Designing a minibinder against a Bacillaceae SCP2 domain-containing protein

The binder covers a mostly helical surface on an SCP2 domain-containing protein from Bacillaceae. Leucine, valine and aromatic side chains share this surface with polar groups and with several positively charged lysines and arginines.

The target sequence is: MRESIELFANEVGGKAHILQLIKKLDLCLKLESEKEEVYLVFKGGRVELLTSNLNSQFQITIKGSEASIAGLLKGEFKLRQGLRWGYYTVEDGPFRDLLVLESIFYLARPLSA

The starting binder, 75 residues long, is: QSRIAKLKGKKVTKEQLYKEVYRLGKLLKKAFGASDAILQDMVNFLIDFVNEADEDSHDEMQFAVEMLDIFDDIL

Folding the sequences together gives this model.
């Protein structure tokens, strides 16, 4: 899961359209798998990985297998497609923020064309 | 500042969104050529988004408008 997060963070830094989408977010995303939980904090047009959140300030939780969450972060499918396929559940969170996250993760994928 | 910005906060139809996506796709193809994979990916994502969206969902329609506005500014 952390390797996929690092790849995501590296791809985002070079893509202006994704950086503009990130600016629309002010939230802490909790990613919870069978092995660990990590937090992506979107604030001030930046994204930061945290391994703990003592204040419990996360607004969206995605719970699923490590493989399913890794696939989401790599942009292998769209967020709502993974929900329809039952790869994970999404807890809490404004619908608008879920749409922004979906576009960010999908469009950040490395293009192999 | 753009014709897309006029759609912000208003009720928008799929027909209006498709027209703007098509126009943006033609402008991007003209400016950057058909082989720009990133720009084509953005256009395809928007088409798929509008195809799958619920026209009665204000959040989905307005998000599409916001994405169009962002992509238009990249030009």
């Amino acid at each position: 899961m952390r390797e996929s997060i690092e790849l995501f963070a590296n791809e985002v830094g070079g893509k202006a359209h994704i950086l503009q989408l990130i600016k629309k977010l002010d939230l802490c995303l909790k990613l919870e798998s069978e092995k660990e939980e990590v937090y992506l904090v979107f604030k001030g047009g930046r994204v930061e990985l945290l391994t703990s959140n003592l204040n419990s300030q996360f607004q969206i939780t995605i719970k699923g297998s490590e493989a399913s969450i890794a696939g989401l972060l790599k942009g292998e499918f769209k967020l709502r497609q993974g929900l329809r396929w039952g790869y994970y559940t999404v807890e809490d969170g404004p619908f608008r923020d879920l749409l922004v996250l979906e576009s960010i993760f999908y469009l950040a994928r490395p293009l192999s064309a | 500042q753009s014709r897309i910005a006029k759609l912000k906060g208003k009720k928008v139809t799929k027909e209006q969104l498709y027209k703007e996506v098509y126009r943006l796709g033609k402008l991007l193809k003209k400016a950057f050529g058909a082989s720009d994979a990133i720009l084509q990916d953005m256009v395809n994502f928007l088409i798929d988004f509008v195809n799958e969206a619920d026209e009665d969902s204000h959040d989905e329609m307005q998000f599409a408008v916001e994405m169009l506005d962002i992509f238009d500014d990249i030009l």

All structures and binding outcomes here are computed, and none is measured. The starting binder meets the target through its third and fourth helices. Each candidate carries one or more replacements in the binder and is compared with the baseline, the best design up to that point.

If we introduce p.Met42Thr, should we expect the binder to improve? Yes, a large improvement is expected, and this candidate becomes the baseline. In helix 3, Met42 rests against target His17, whereas threonine forms a hydrogen bond with it. The binder also shifts, bringing its Phe32 onto target Ala16 and His17 and taking its Glu60 away from target Arg80 and Phe95. A short, polar side chain may suit the histidine while letting the whole binder settle differently.

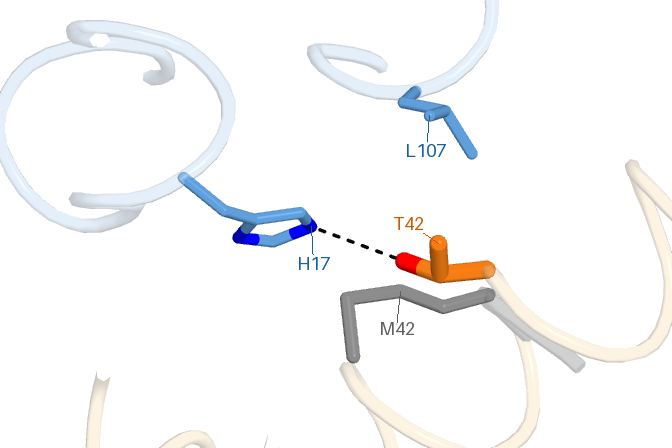
The p.Met42Thr site, with the old side chain in gray, the new one in orange, and target His17 and Leu107 in blue. In every panel, a dashed line is a polar contact in that particular model; a bond that most other predictions lack is treated as absent in the text.

In terms of binding, is p.Phe45Met an improvement or a regression? It is a large predicted regression. Phe45 in helix 3 lies among target Lys78, Glu102, Ser103, Tyr106 and Leu107, and methionine loses touch with Lys78 and Glu102. Both side chains are hydrophobic, but a broad, rigid ring probably fills this site better than a slender, flexible chain.

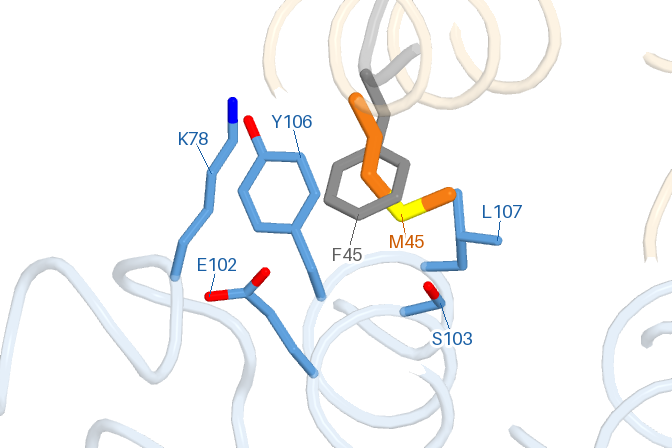
The p.Phe45Met replacement among target Lys78, Glu102, Ser103, Tyr106 and Leu107.

Would a candidate with p.Ile38Met, p.Phe49Trp and p.Phe71Asn lose grip on the target? Yes, its predicted grip loosens greatly. In the baseline, binder Ile38 touches target Lys15, binder Phe49 meets target Arg80 and Leu99, and binder Phe71 sits against target Leu21, Ser103 and Leu107. The candidate cannot be placed reliably, so its contacts are unknown. Putting polar asparagine beside the leucines is a plausible cost, but no single replacement can be blamed.

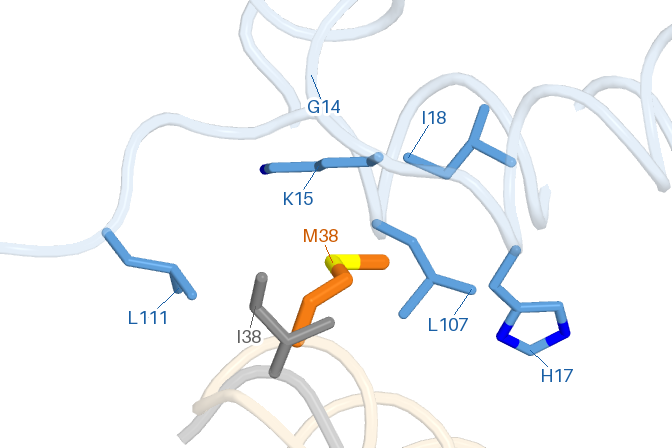
The p.Ile38Met site near target Lys15, His17, Leu107 and Leu111.

Does p.Glu52His gain or lose affinity for the target? It loses a great deal of predicted affinity. Glu52 in helix 3 forms a salt bridge with target Lys78, while histidine, which lacks the negative charge, finds no lasting partner. The binder moves, and its Phe32 leaves target Ala16 and His17. The charge pair may therefore help hold the binder in position.

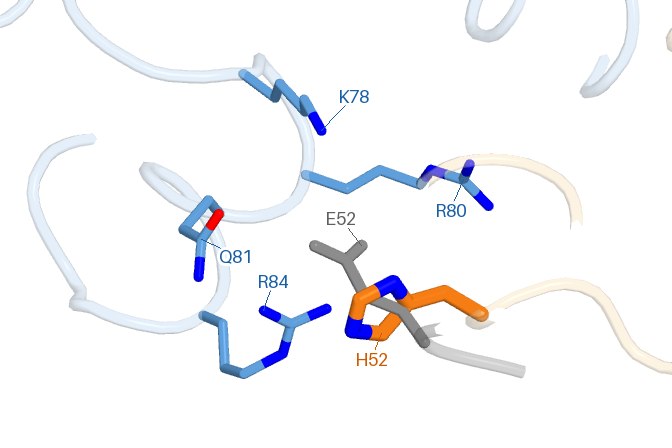
The p.Glu52His replacement with target Lys78, Arg80, Gln81 and Arg84.

Should we expect p.Asp69Glu to improve the binder? No, expect a steep decline. Asp69 in helix 4 pairs with target Arg96, but glutamate makes no stable contact despite having the same charge. Again the binder shifts and its Phe32 loses target Ala16 and His17. Side-chain length appears to matter here, even when the difference is a single methylene group.

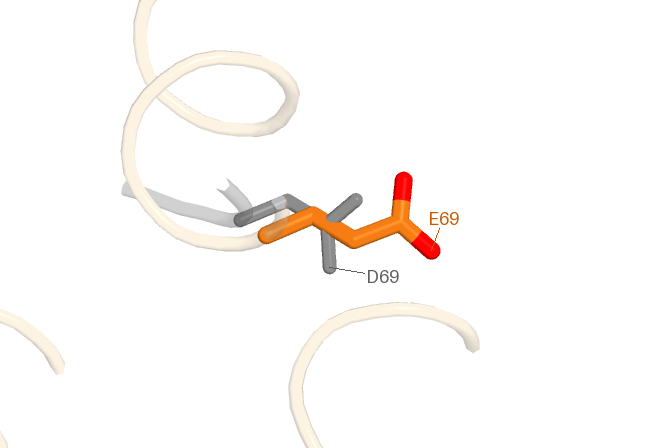
The p.Asp69Glu site, with the old binder overlaid on the new pose and no target residue near enough to draw.

Is p.Phe63Glu an improvement or a regression over the baseline? It is a predicted improvement, and it is carried forward alongside Thr42. Phe63 in helix 4 leans on target Phe95. Glutamate keeps that contact and adds a salt bridge to target Arg80. Its carbon stem can lie against the ring while its charged tip reaches the arginine, which probably explains the gain.

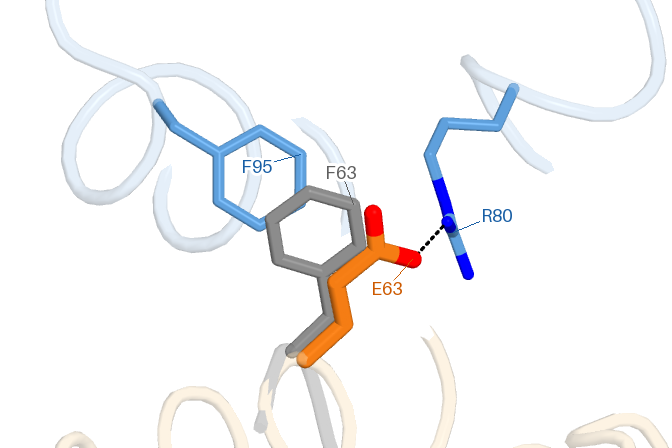
The p.Phe63Glu replacement beside target Arg80 and Phe95.

If p.Phe45Leu, p.Glu52Arg and p.Met67Ile are made together, does the binder lose grip? Yes, its modelled grip is far looser. Binder Leu45 lacks the ring's contact with target Glu102. Binder Arg52 trades the salt bridge to target Lys78 for one to Glu102, but brings a positive charge close to target Arg80. In helix 4, Ile67 keeps target Leu99 and adds Val100. Reduced packing and charge repulsion could both contribute.

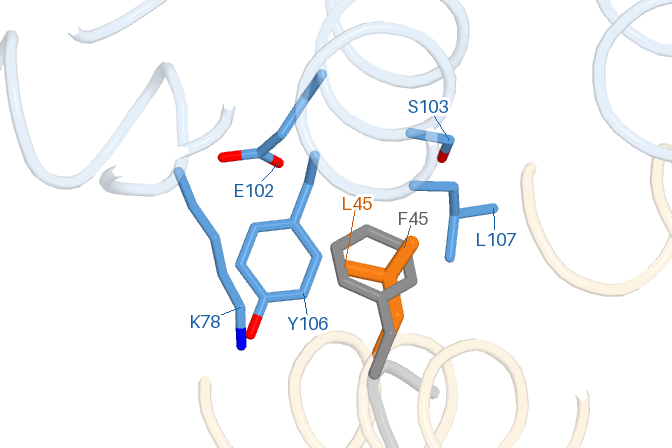
The p.Phe45Leu site with target Lys78, Glu102, Ser103, Tyr106 and Leu107.

Does combining p.Thr42Trp, p.Glu52Asp and p.Asp73Tyr gain or lose affinity? Computed affinity falls sharply. Binder Trp42 still forms a hydrogen bond with target His17 and also reaches Leu107, while binder Asp52 pairs with target Arg84 in place of Lys78. In helix 4, Tyr73 merely rests on target Lys24, where aspartate has salt bridges to Lys24 and Arg96. Altered charge pairing or added bulk may be responsible, but this candidate does not separate them.

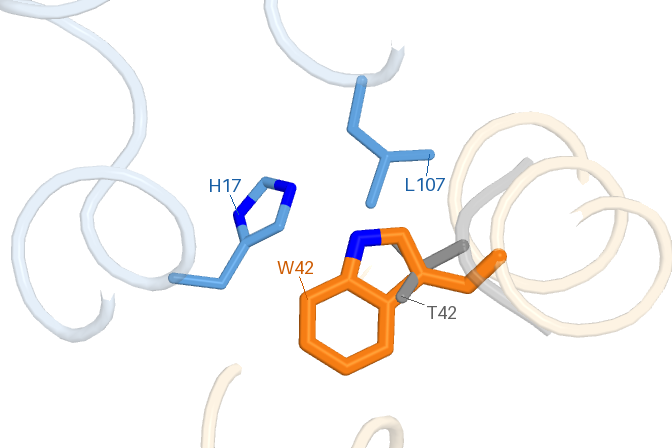
The p.Thr42Trp replacement next to target His17 and Leu107.

If we introduce p.Phe45Asp, p.Glu52Trp and p.Ile74Trp, should the binder improve? No, a large decline is expected. Binder Asp45 gains a salt bridge to target Lys78 and a hydrogen bond to Ser103, but loses Glu102 and Leu107. Binder Trp52 lies against target Arg80 and Arg84 with no charge to offer them. In helix 4, Trp74 keeps target His17 and Gln20 but loses Leu21 and Lys24. The new polar contacts apparently cannot make up for the combined losses.

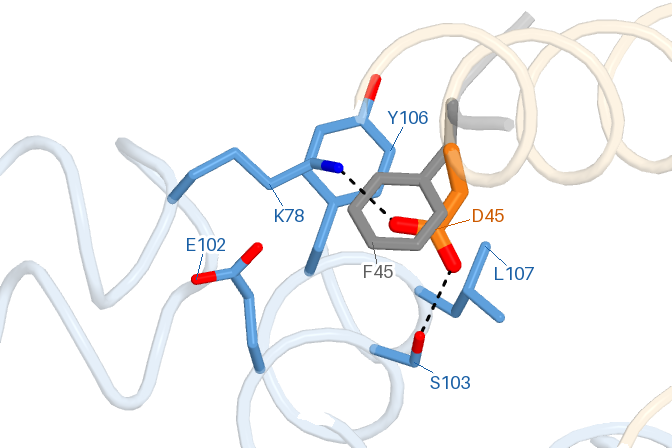
The p.Phe45Asp site among target Lys78, Glu102, Ser103, Tyr106 and Leu107.

Is a candidate with p.Ala34Leu, p.Phe49Thr and p.Asp72Glu an improvement or a regression? It is a predicted improvement, and all three replacements join the baseline. In a binder loop, Leu34 reaches target His17, where alanine has no steady contact. Binder Thr49 only grazes target Arg80, giving up phenylalanine's packing with Arg80 and Leu99. Binder position 72 has no stable partner before or after, though its neighbor Asp73 gains a backbone hydrogen bond with target Lys24. Extra packing around the histidine may help, but the credit belongs to the set.

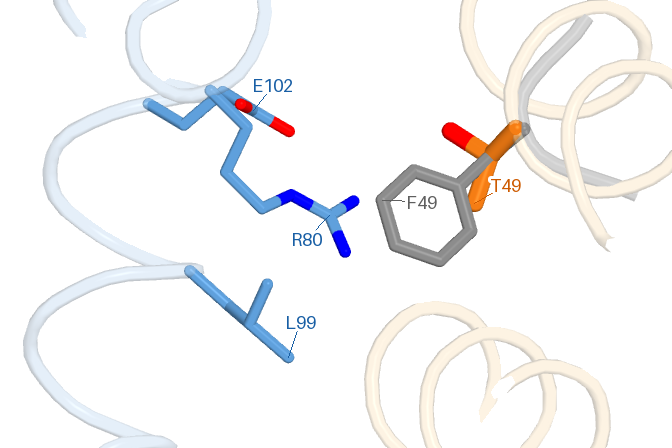
The p.Phe49Thr replacement with target Arg80, Leu99 and Glu102.

Would p.Ala37Glu, p.Glu52Thr and p.Glu66Asp together loosen the binder's grip? No, its predicted grip stays about the same, and the baseline is kept. In helix 3, Glu37 makes fuller contact with target Leu111 than alanine does. Binder Thr52 loses the salt bridges now made to target Lys78 and Arg84, and binder Asp66 only brushes target Arg96 and Leu99. The contacts do not explain why losing Glu52 is tolerated here when histidine is so costly in the earlier baseline.

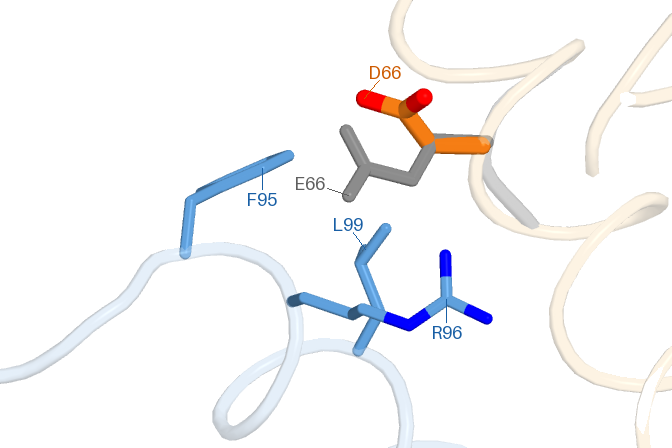
The p.Glu66Asp site near target Phe95, Arg96 and Leu99.

Does p.Asp73Gln gain or lose affinity? Neither; predicted affinity is essentially unchanged, and aspartate stays. Glutamine gives up the salt bridges to target Lys24 and Arg96 but retains the backbone hydrogen bond with Lys24. These charge pairs seem to add little, perhaps because water competes well for the charged groups.

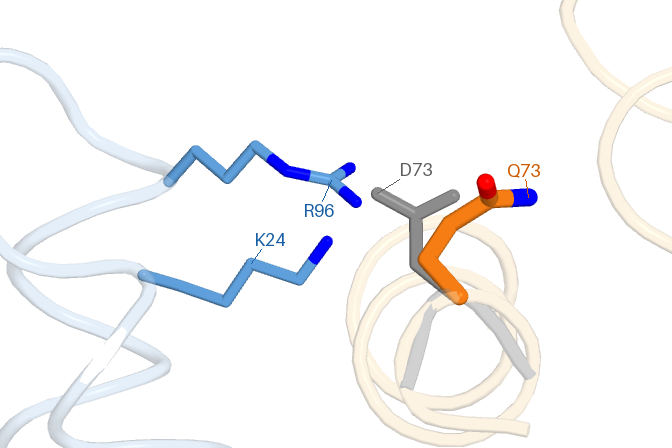
The p.Asp73Gln replacement beside target Lys24 and Arg96.

Should we expect improvement from p.Phe32Leu, p.Ile70Tyr and p.Asp73Ser? No, expect a decline. In helix 2, Leu32 keeps target His17 and Gln20 but loses Ala16. In helix 4, Tyr70 forms a hydrogen bond to the backbone of target Leu21 and leaves Leu99, while binder Ser73 lacks aspartate's salt bridges. Binder Thr42 and Ile74 also lose target His17, so disruption around that histidine may outweigh the new bond.

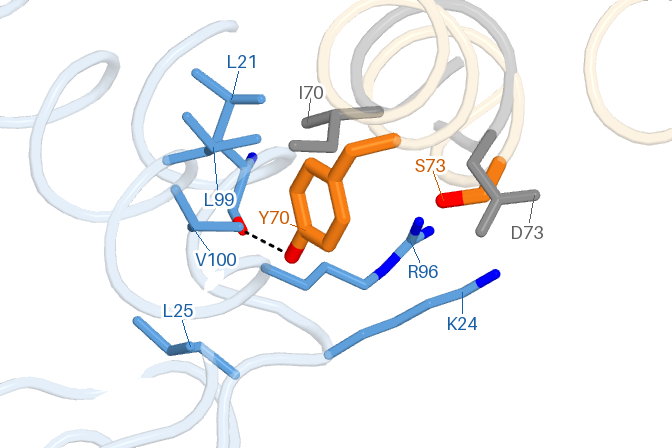
The p.Ile70Tyr and p.Asp73Ser sites with target Leu21, Lys24, Arg96, Leu99 and Val100.

In terms of binding, do p.Glu63Arg, p.Met67Ile and p.Ile74Glu amount to an improvement or a regression? They are a large predicted regression. Binder Arg63 still touches target Phe95 but loses the salt bridge to Arg80, and binder Ile67 meets target Leu99 as methionine does. Binder Ile74 nestles against target His17, Gln20, Leu21 and Lys24, whereas glutamate scarcely reaches Gln20 and Lys24. The charge reversal and the lost hydrophobic packing are both plausible causes.

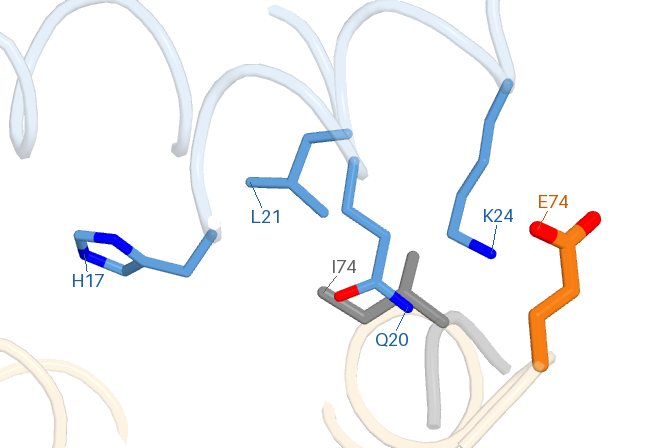
The p.Ile74Glu replacement with target His17, Gln20, Leu21 and Lys24.

If p.Glu66Asp is made alone, does the binder lose grip? No, its modelled grip is much the same, so the baseline stands. Glu66 in helix 4 lies along target Arg96 and Leu99 and forms a salt bridge with the arginine. The shorter aspartate hardly reaches either residue, which suggests that these contacts carry little of the load.

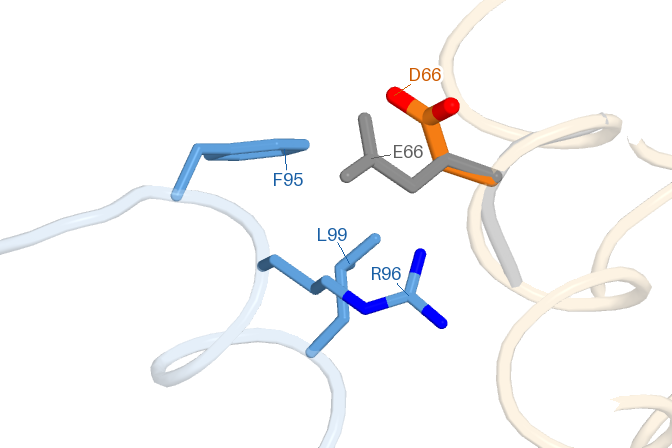
The p.Glu66Asp replacement alongside target Phe95, Arg96 and Leu99.

Does p.Ala37Ile gain or lose affinity for the target? Neither; computed affinity is about level, and alanine is retained. Isoleucine turns a glancing contact with target Leu111 into real packing. That leucine sits in a loop near the end of the target chain, where extra hydrophobic contact may be worth little.

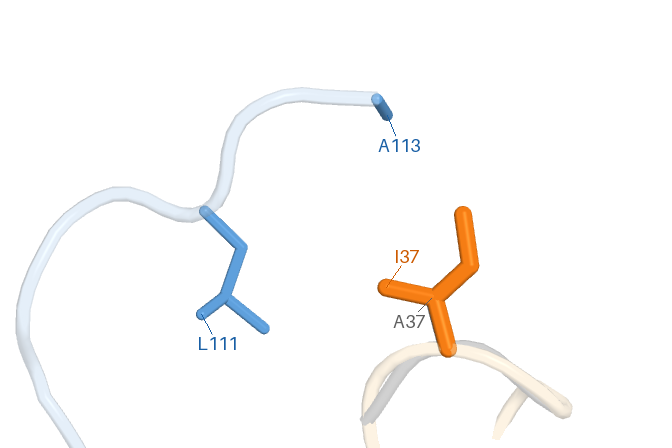
The p.Ala37Ile site next to target Leu111 and Ala113.

If we introduce p.Ile38Ala, p.Asp41Gly and p.Phe45Lys, should we expect a better binder? No, a decline is expected. Along helix 3, Ala38 loses target Lys15, and Gly41 loses both the salt bridge to target Arg109 and the contact with Leu111. Binder Lys45 forms hydrogen bonds to the backbone of target Tyr106 and Arg109 but covers less of the phenylalanine's site. Binder Thr42 also parts from target His17, and binder Asp48 from target Lys78. The cost may be spread across these changes, and glycine could also destabilize the helix.

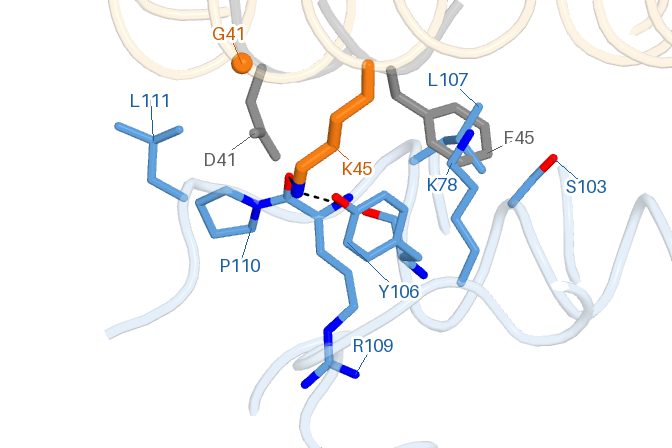
The p.Phe45Lys and p.Asp41Gly sites with target Lys78, Tyr106, Leu107, Arg109 and Leu111.

Is p.Ile74Val an improvement or a regression over the baseline? Neither; it is predicted to perform on par, and isoleucine stays. Valine loses target His17 but still meets Gln20, Leu21 and Lys24. A slightly smaller branched, hydrophobic side chain seems to preserve the packing that matters here.

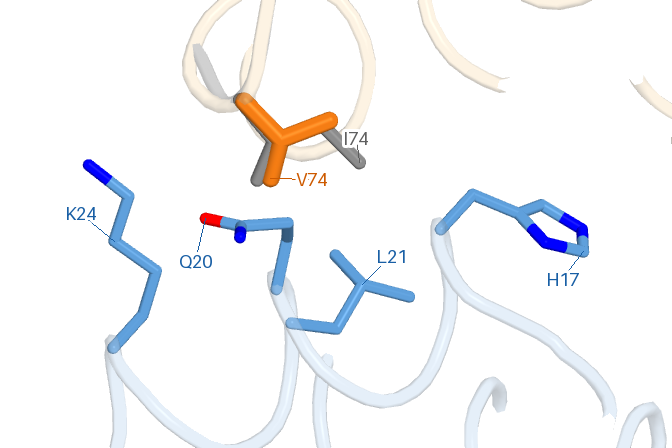
The p.Ile74Val replacement among target His17, Gln20, Leu21 and Lys24.

Would p.Ile70Trp lose grip on the target? Yes, its grip is predicted to loosen. Binder Ile70 fits against target Arg96, Leu99 and Val100, whereas tryptophan keeps only Val100 and reaches toward Leu21. Farther away, binder Phe32 loses target Ala16 and His17, and binder Thr42 loses its hydrogen bond to that histidine. The candidate with Tyr70 loses the same bond, suggesting that a large ring here disturbs the fit across the interface.

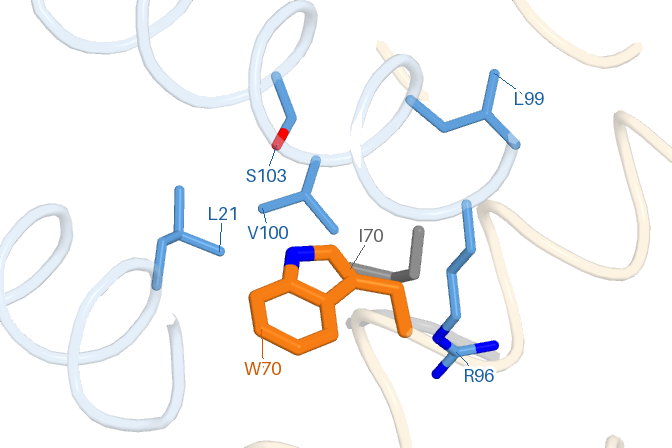
The p.Ile70Trp site with target Leu21, Arg96, Leu99, Val100 and Ser103.

The best design overall carries p.Ala34Leu, p.Met42Thr, p.Phe49Thr, p.Phe63Glu and p.Asp72Glu. It is predicted to bind far better than the starting binder, and its interface is modelled with confidence.

Its sequence is: QSRIAKLKGKKVTKEQLYKEVYRLGKLLKKAFGLSDAILQDTVNFLIDTVNEADEDSHDEMQEAVEMLDIFEDIL

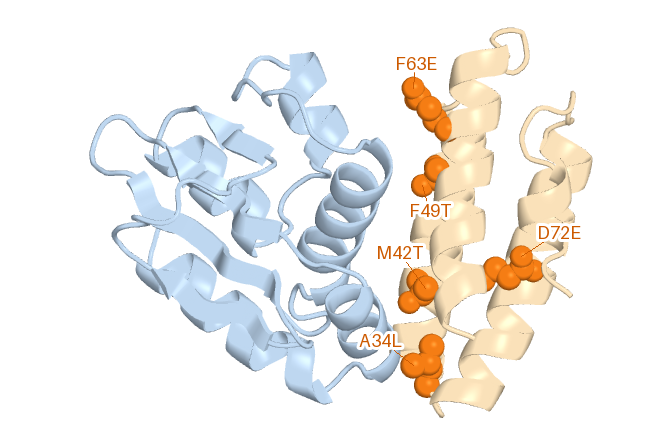
The whole final complex, with the target in pale blue, the binder in pale orange, and side chains that differ from the start as orange spheres.

For this target, the predictions favor a binder with a well-fitted hydrophobic center, bordered by acidic side chains that meet the target's lysines and arginines. At the center, they favor phenylalanine at binder position 45, isoleucine at 70, and isoleucine or valine at 74. Binder Phe71 belongs to this center too, though it is never tested alone. Target His17 is best served by a small hydrogen-bonding partner, binder Thr42, with binder Phe32 and Leu34 packed nearby.

Among the binder's acids, the predictions favor Glu63 for target Arg80 and the short Asp69 for target Arg96. Glutamate is also the safer choice at binder position 52, facing target Lys78 and Arg84, although threonine is tolerated in one combination. Binder positions 37, 66 and 73 leave some room for variation. The changes to avoid are a slimmer side chain at 45, a bulky ring at 70, a longer acid at 69 and histidine at 52. On the weaker evidence of combined replacements, the predictions also disfavor positive charges at 52 and 63, and charged side chains at 45 and 74.